The surface this binder covers belongs to an antitoxin, a protein whose usual role is to neutralize a partner toxin. It combines a greasy helical face, an exposed strand edge and an acidic patch. Every structure and outcome described here is computed; none has been tested in an assay.

Target (antitoxin): MKYSTQVKPISYLKSHAAEIVTTLTETREPMLITQNGEAKLVVQDVKSYEQQAQTLALLKILALGNHEIEQGRYRSADQVFDDLDKE
Starting binder: DLVLPFSLESPVRKIFAKLKGMPGFKKFKKELISVARQIIKNRDKDEKKVKELAKRLENLGKEFAKENGNAKPAQILAEAIAEHLRIQLGISQ

Folding the sequences together gives this model.
Amino acid sequence: MKYSTQVKPISYLKSHAAEIVTTLTETREPMLITQNGEAKLVVQDVKSYEQQAQTLALLKILALGNHEIEQGRYRSADQVFDDLDKE
Amino acid sequence: DLVLPFSLESPVRKIFAKLKGMPGFKKFKKELISVARQIIKNRDKDEKKVKELAKRLENLGKEFAKENGNAKPAQILAEAIAEHLRIQLGISQ
């Protein structure tokens, strides 16, 4: 949750690494790191990062596919699965 | 008549090529294709059956990914196929 929970200066990142790992792993909420009053980094647990990447990949495939269907760039699902079954 | 876009077909082949050597891949591929074909066969007759088959398709991807630690692309692929078929049929999850 970007708005409410975890905004810390970079000095906190340097001095509280173990605590940050525990907090991010347990809460699954990213931490925003500031330097000189500016937001510079987003830190998050690897599992949440991977899940976000997977969700983005899925949404991209679905959006592109829907667009291609609208433009006639497709073929029969039966034919596709028949070809795949032979490979 | 259900269709698949070219942009889904290409990732399917790429992912299958990547997973080909993993334990259980041949079974996963056969089951995935079989369930997808059952969705196509039942498209006009039984919305409840299509929902069940789409969920089963997604679960095949999940289970294969669980059994093979680096096979998360299989889960994404199964979800993409299931959702494309659902959208064309006007069926919610």

In the starting model, the binder's first strand pairs with the target's strand through backbone hydrogen bonds from L2 to A77 and from L4 to R75. F6, opening helix 1, lies over the target's R73, Y74 and R75. Further along that helix, E9 forms a salt bridge with the target's R75. On helix 2, R37 pairs with D82 and D85, while helix 4 lays I76 against Q54 and L58. Each step below alters the best design so far, the parent sequence.

The first step makes two swaps, L4I in strand 1 and I91L in a loop. With both in place, the binder is predicted to outperform the parent sequence, so they are carried forward. The contacts do not say why: I4 keeps L4's backbone bond to R75 and its packing on A77, V80 and F81, and residue 91 touches nothing steadily before or after. Elsewhere, the binder's L8 gains contact with I61.

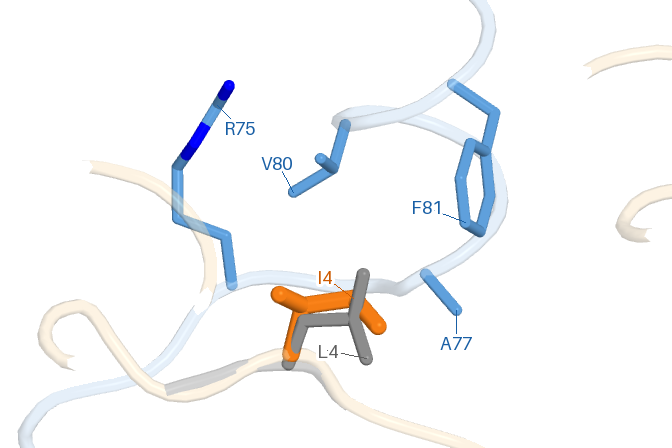
L4I in close-up: old side chain gray, new one orange, and target residues R75, A77, V80 and F81 blue. These views use one predicted model apiece and draw its polar contacts as dashes; the discussion ignores those that don't recur across predictions.

Next come I76L and L85F, both on helix 4. For this variant, the interface with the target is predicted to bind better, and both swaps stay. I76 rests on the target's Q54 and A57; L76 adds L58. L85 has no steady partner, whereas F85 packs on A77 and F81. A plausible reason is that the larger, aromatic F85 covers more of this nonpolar surface, but the two swaps cannot be credited separately.

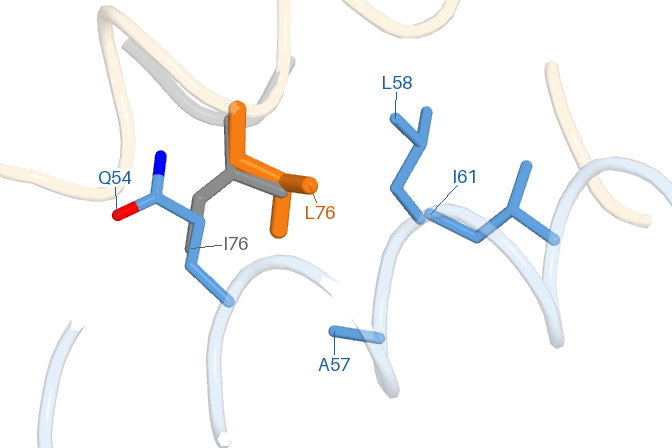
I76L beside target residues Q54, A57, L58 and I61.

The following step stays on helix 4 with K72N and E83L. With these swaps in place, the binder appears, by prediction, to underperform the parent sequence, which is kept. K72 packs on the target's Q54 and bonds to it through its backbone; N72 hardly reaches it. L83 rests on L62, just as E83 does. The shorter asparagine may simply offer too little contact.

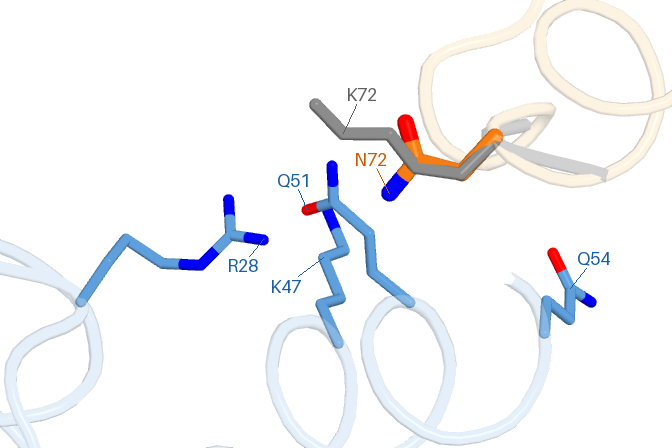
K72N near target residues R28, K47, Q51 and Q54, with the old binder laid onto the new pose.

F6L and S7I then change the start of helix 1. With them in place, the binder is predicted to underperform the parent sequence, and neither is kept. Position 6 retains its backbone bonds to E68 and R73, but L6 packs only on R73, where F6 also covers Y74 and R75. S7's side chain bonds to E68 and to the backbone of G65; I7 keeps only a backbone bond to E68, plus packing on L64 and E68. Isoleucine's nonpolar side chain cannot replace serine's hydrogen bonds, a likely part of the loss.

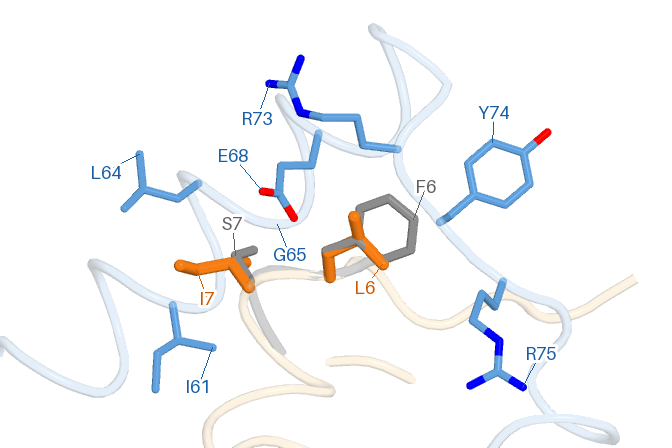
F6L and S7I against target residues I61, L64, G65, E68, R73, Y74 and R75.

The next pair is L8Y on helix 1 and I40M on helix 2. For this variant, the interface is predicted to bind worse, so the parent sequence stands. Locally, the contacts grow: Y8 keeps L8's packing on I61, adds G65 and bonds to I61's backbone, while M40 keeps A77 and D78 and adds F81. Those gains do not explain the result. Nearby, S7 loses its bond to G65's backbone and I4 its packing on F81, which may offset them.

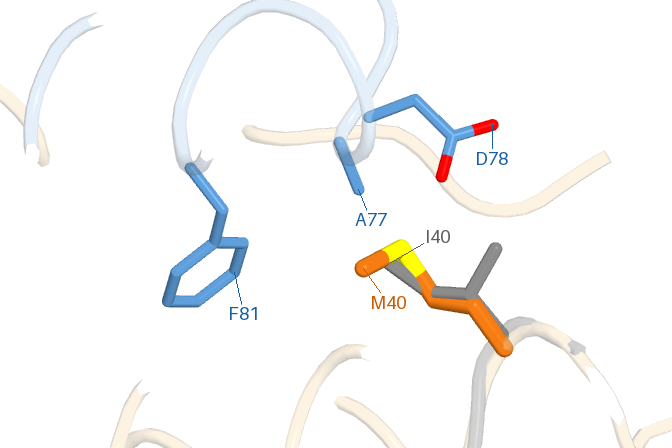
I40M beside target residues A77, D78 and F81.

Three swaps follow: P5V in strand 1, R13K on helix 1 and L76M on helix 4. With all three in place, the binder appears to fall far short of the parent sequence in the predictions, and none is kept. V5 trades P5's contact with G65 for one with Y74, still touching I69. K13 preserves the salt bridge to E87 and the packing on L84. M76 touches A57 and I61 but loses Q54 and L58. These shifts look too small to account for so large a drop.

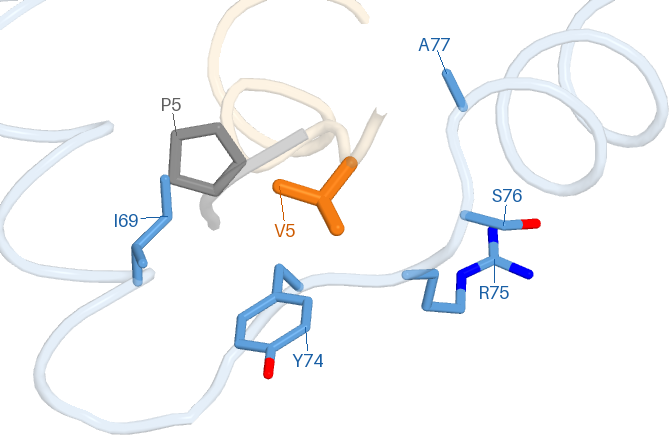
P5V near target residues I69, Y74, R75, S76 and A77, with the old binder laid onto the new pose.

Another triple combines I4L, P5A and F6L along the strand and the start of helix 1. With these in place, the binder is predicted to underperform the parent sequence, which remains unchanged. L4 holds R75, V80 and F81 but loses A77; A5 keeps G65 but loses I69; L6 retains all of F6's direct contacts. Alanine's small side chain may leave I69 less covered, though the effect cannot be pinned on one swap.

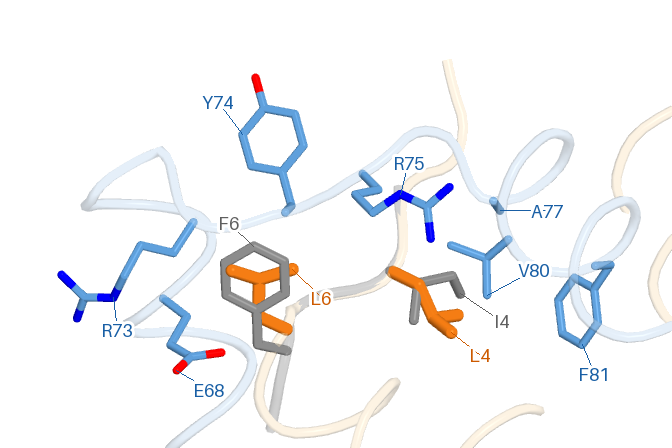
I4L and F6L beside target residues E68, R73, Y74, R75, A77, V80 and F81.

E9T on helix 1 is paired with E79Q on helix 4. For this variant, the interface is predicted to bind worse, and both are dropped. E9 forms a salt bridge with the target's R75 and packs on V80; T9 only grazes them. Q79 makes firmer contact with L58 than E79 does. Threonine carries no charge to pair with the arginine, a probable contributor to the loss.

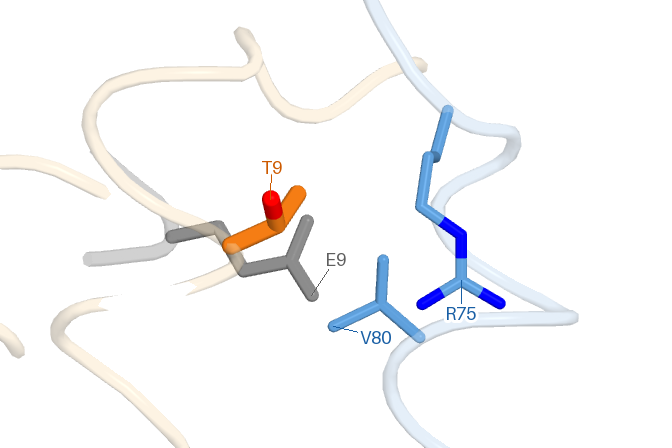
E9T facing target residues R75 and V80.

The next step brings R37P on helix 2, with L76Q and I81Y on helix 4. With these in place, the binder appears to do far worse than the parent sequence in the predictions, and all three are discarded. In the parent, R37 pairs with D82 and D85, L76 packs on Q54, A57 and L58, and I81 packs on F81. The variant's modelled placement is too uncertain to read new contacts from. Proline cannot supply R37's positive charge, but that is only one possible factor.

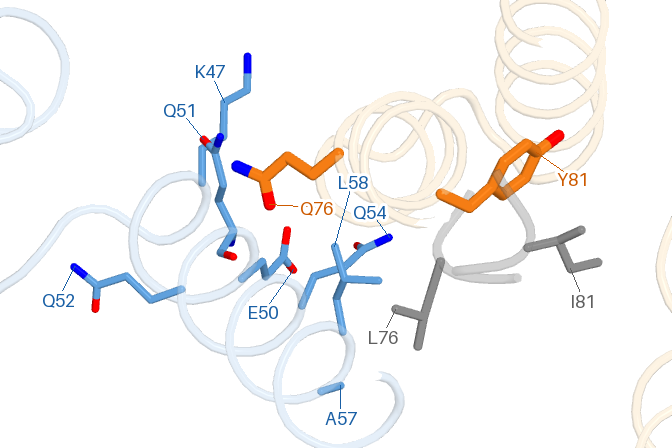
L76Q and I81Y around target residues Q54, A57 and L58, with the variant laid onto the earlier design's pose.

Helix 4 changes again with F85L and I87W. With both in place, the binder is predicted to underperform the parent sequence, so they are not carried forward. F85's packing on A77 and F81 disappears, as L85 finds no steady partner. W87 packs on N66 instead of L62. Leucine, smaller and not aromatic, may be unable to fill phenylalanine's place.

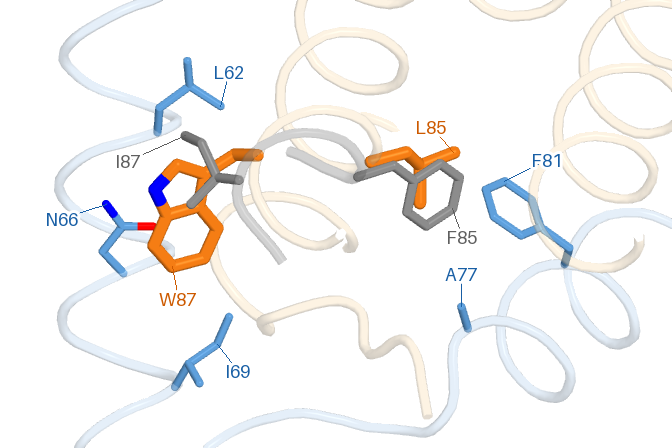
F85L and I87W near target residues L62, N66, I69, A77 and F81.

F6W on helix 1 now joins L32N and R37M on helix 2. For this variant, the interface is predicted to bind far worse, and the parent sequence is retained. The parent's F6 covers R73, Y74 and R75, L32 lightly touches F81, and R37 pairs with D82 and D85. Again the model gives no dependable placement, so the new contacts are unknown. Uncharged methionine cannot pair with those aspartates, which may matter here.

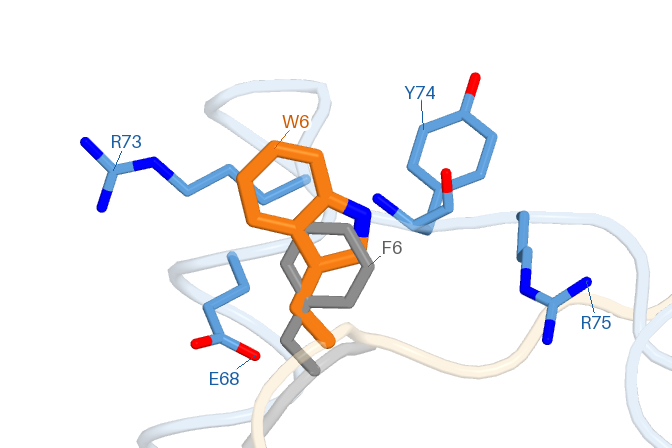
F6W near target residues E68, R73, Y74 and R75.

The next triple is P5A, F6E and L76I. With it in place, the binder appears to fall far behind the parent sequence in the predictions, and it is set aside. A5 loses I69, and I76 keeps L58 but not Q54 or A57. E6 preserves the backbone bonds and gains a salt bridge with R73, yet no longer packs on Y74 or R75. The new charge pair may not repay the lost aromatic packing, though three changes are mixed here.

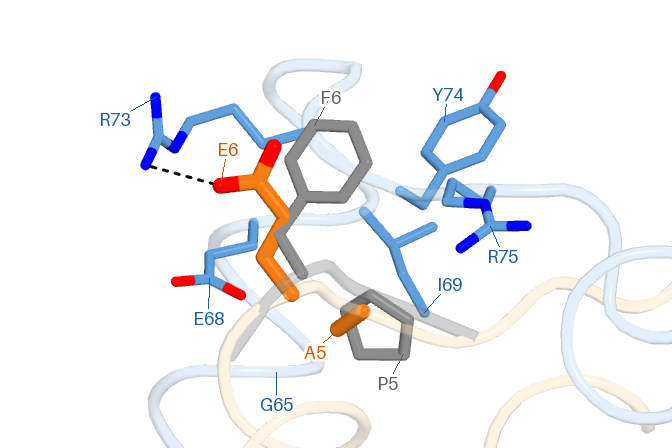
P5A and F6E beside target residues G65, E68, I69, R73, Y74 and R75.

K29R on helix 2 comes with Q75R and E83N on helix 4. With these in place, the binder is predicted to match the parent sequence, and they are not carried forward. R29 keeps K29's bond to the backbone of L84 but loses the one to E87. The binder's R75 gains a bond to the target's Q51, and N83 still packs on L62. Small gains and losses may roughly cancel.

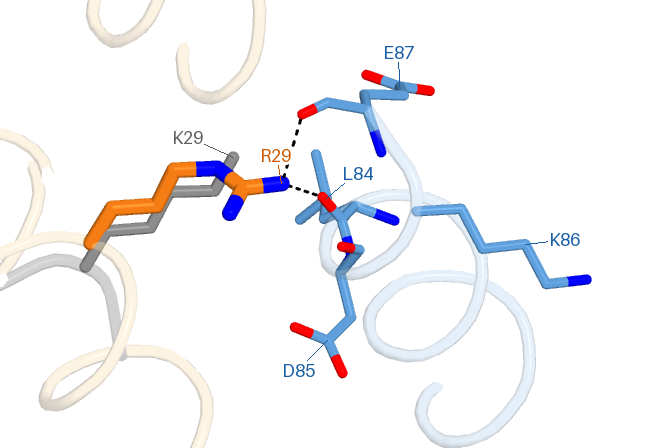
K29R near target residues L84, D85, K86 and E87.

L2N in the opening loop is combined with I40H on helix 2. For this variant, the interface is predicted to bind worse, and neither swap stays. N2 keeps the backbone pairing with A77. H40 gives up I40's packing on A77 and D78 for a hydrogen bond to D78. Polar histidine may suit the nonpolar side of this spot less well, but the loss cannot be assigned to it alone.

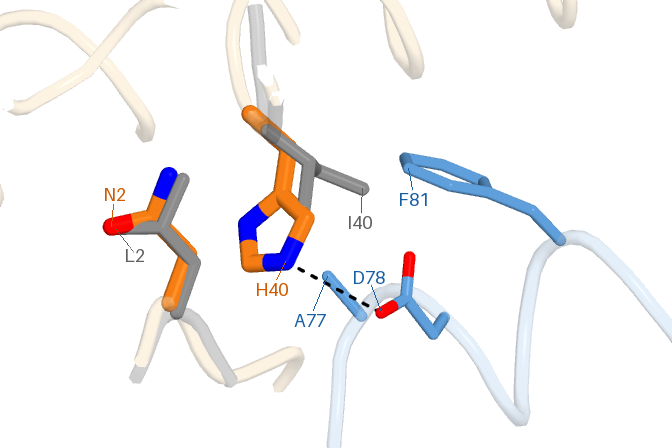
L2N and I40H beside target residues A77, D78 and F81.

Now I4L returns, alongside P11H on helix 1 and P73E on helix 4. With all three in place, the binder appears to outbind the parent sequence in the predictions, and they are carried forward. L4 keeps every contact of I4, H11 packs on I61 as P11 does, and residue 73 has no steady partner either way. The direct contacts therefore do not explain the gain. Elsewhere, L76 picks up I61 and P5 picks up E68, while S7 loses its bond to G65's backbone.

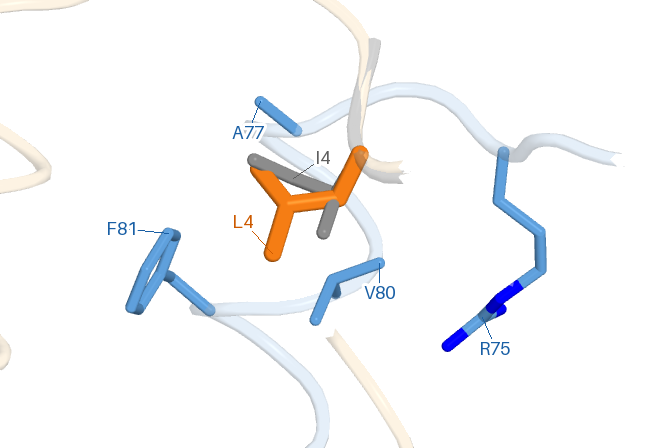
I4L beside target residues R75, A77, V80 and F81.

E9W on helix 1 and K29Y on helix 2 come next. With them in place, the binder is predicted to underperform the parent sequence, which is kept. W9 packs on R75 and V80 but forms no salt bridge. Y29 bonds to the backbone of L84 and packs there, giving up K29's bond to E87's backbone. Tryptophan is bulky but uncharged, so the missing charge pair with R75 is a reasonable suspect.

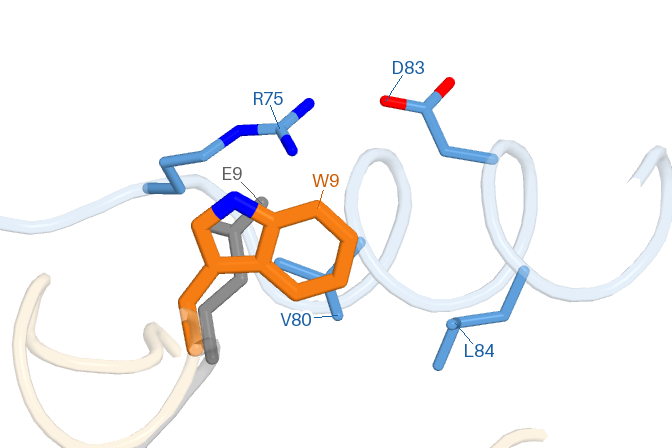
E9W near target residues R75, V80, D83 and L84.

The next step pairs L8F on helix 1 with F85E on helix 4. For this variant, the interface is predicted to bind worse, and both are rejected. F8 packs on I61 more firmly than L8 does, but E85 loses A77 and only brushes F81. A charged glutamate is probably a poor match for that nonpolar surface.

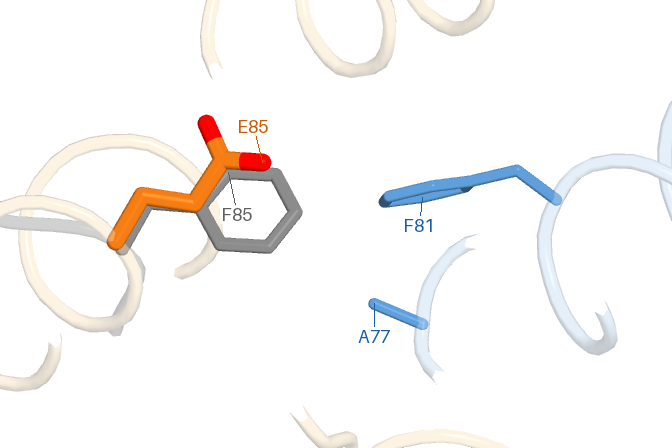
F85E facing target residues A77 and F81.

The best design overall is the one reached with I4L, P11H and P73E, predicted to be far better than the start. It differs from the starting binder by P11H, P73E, I76L, L85F and I91L; position 4 is leucine again.

Final binder: DLVLPFSLESHVRKIFAKLKGMPGFKKFKKELISVARQIIKNRDKDEKKVKELAKRLENLGKEFAKENGNAKEAQLLAEAIAEHFRIQLGLSQ

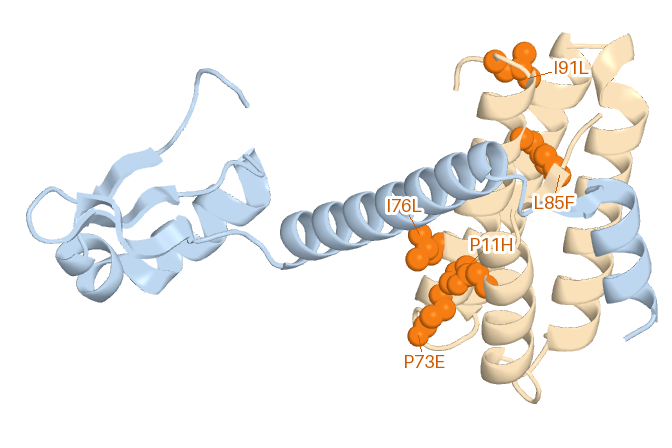
The final complex, target pale blue and binder pale orange, with side chains that differ from the start shown as orange spheres.

What this target wants, as far as the predictions favor anything, is a nonpolar strand framed by well-placed charges. Residues 2 to 6 of the binder carry the strand-edge contacts. Position 4 accepts leucine or isoleucine against A77, V80 and F81. Proline at 5 and phenylalanine at 6 are the safer choices: every variant that replaced them fell short, though always in combination with other swaps.

Charge matters at the edges. The predictions favor glutamate at 9, facing the target's R75, and arginine at 37, facing D82 and D85; uncharged replacements appear only in losing combinations. Position 29 seems to tolerate lysine or arginine.

On helix 4, leucine at 76 suits the groove formed by Q54, A57, L58 and I61, and phenylalanine at 85 suits A77 and F81. Methionine, glutamine or isoleucine at 76, and leucine or glutamate at 85, are best avoided on present evidence, which never isolates them. Position 83 looks more forgiving, since asparagine there came with no predicted change. Finally, extra contact is not enough: larger side chains at 8 and 40 gained local packing in variants that were still predicted to bind worse.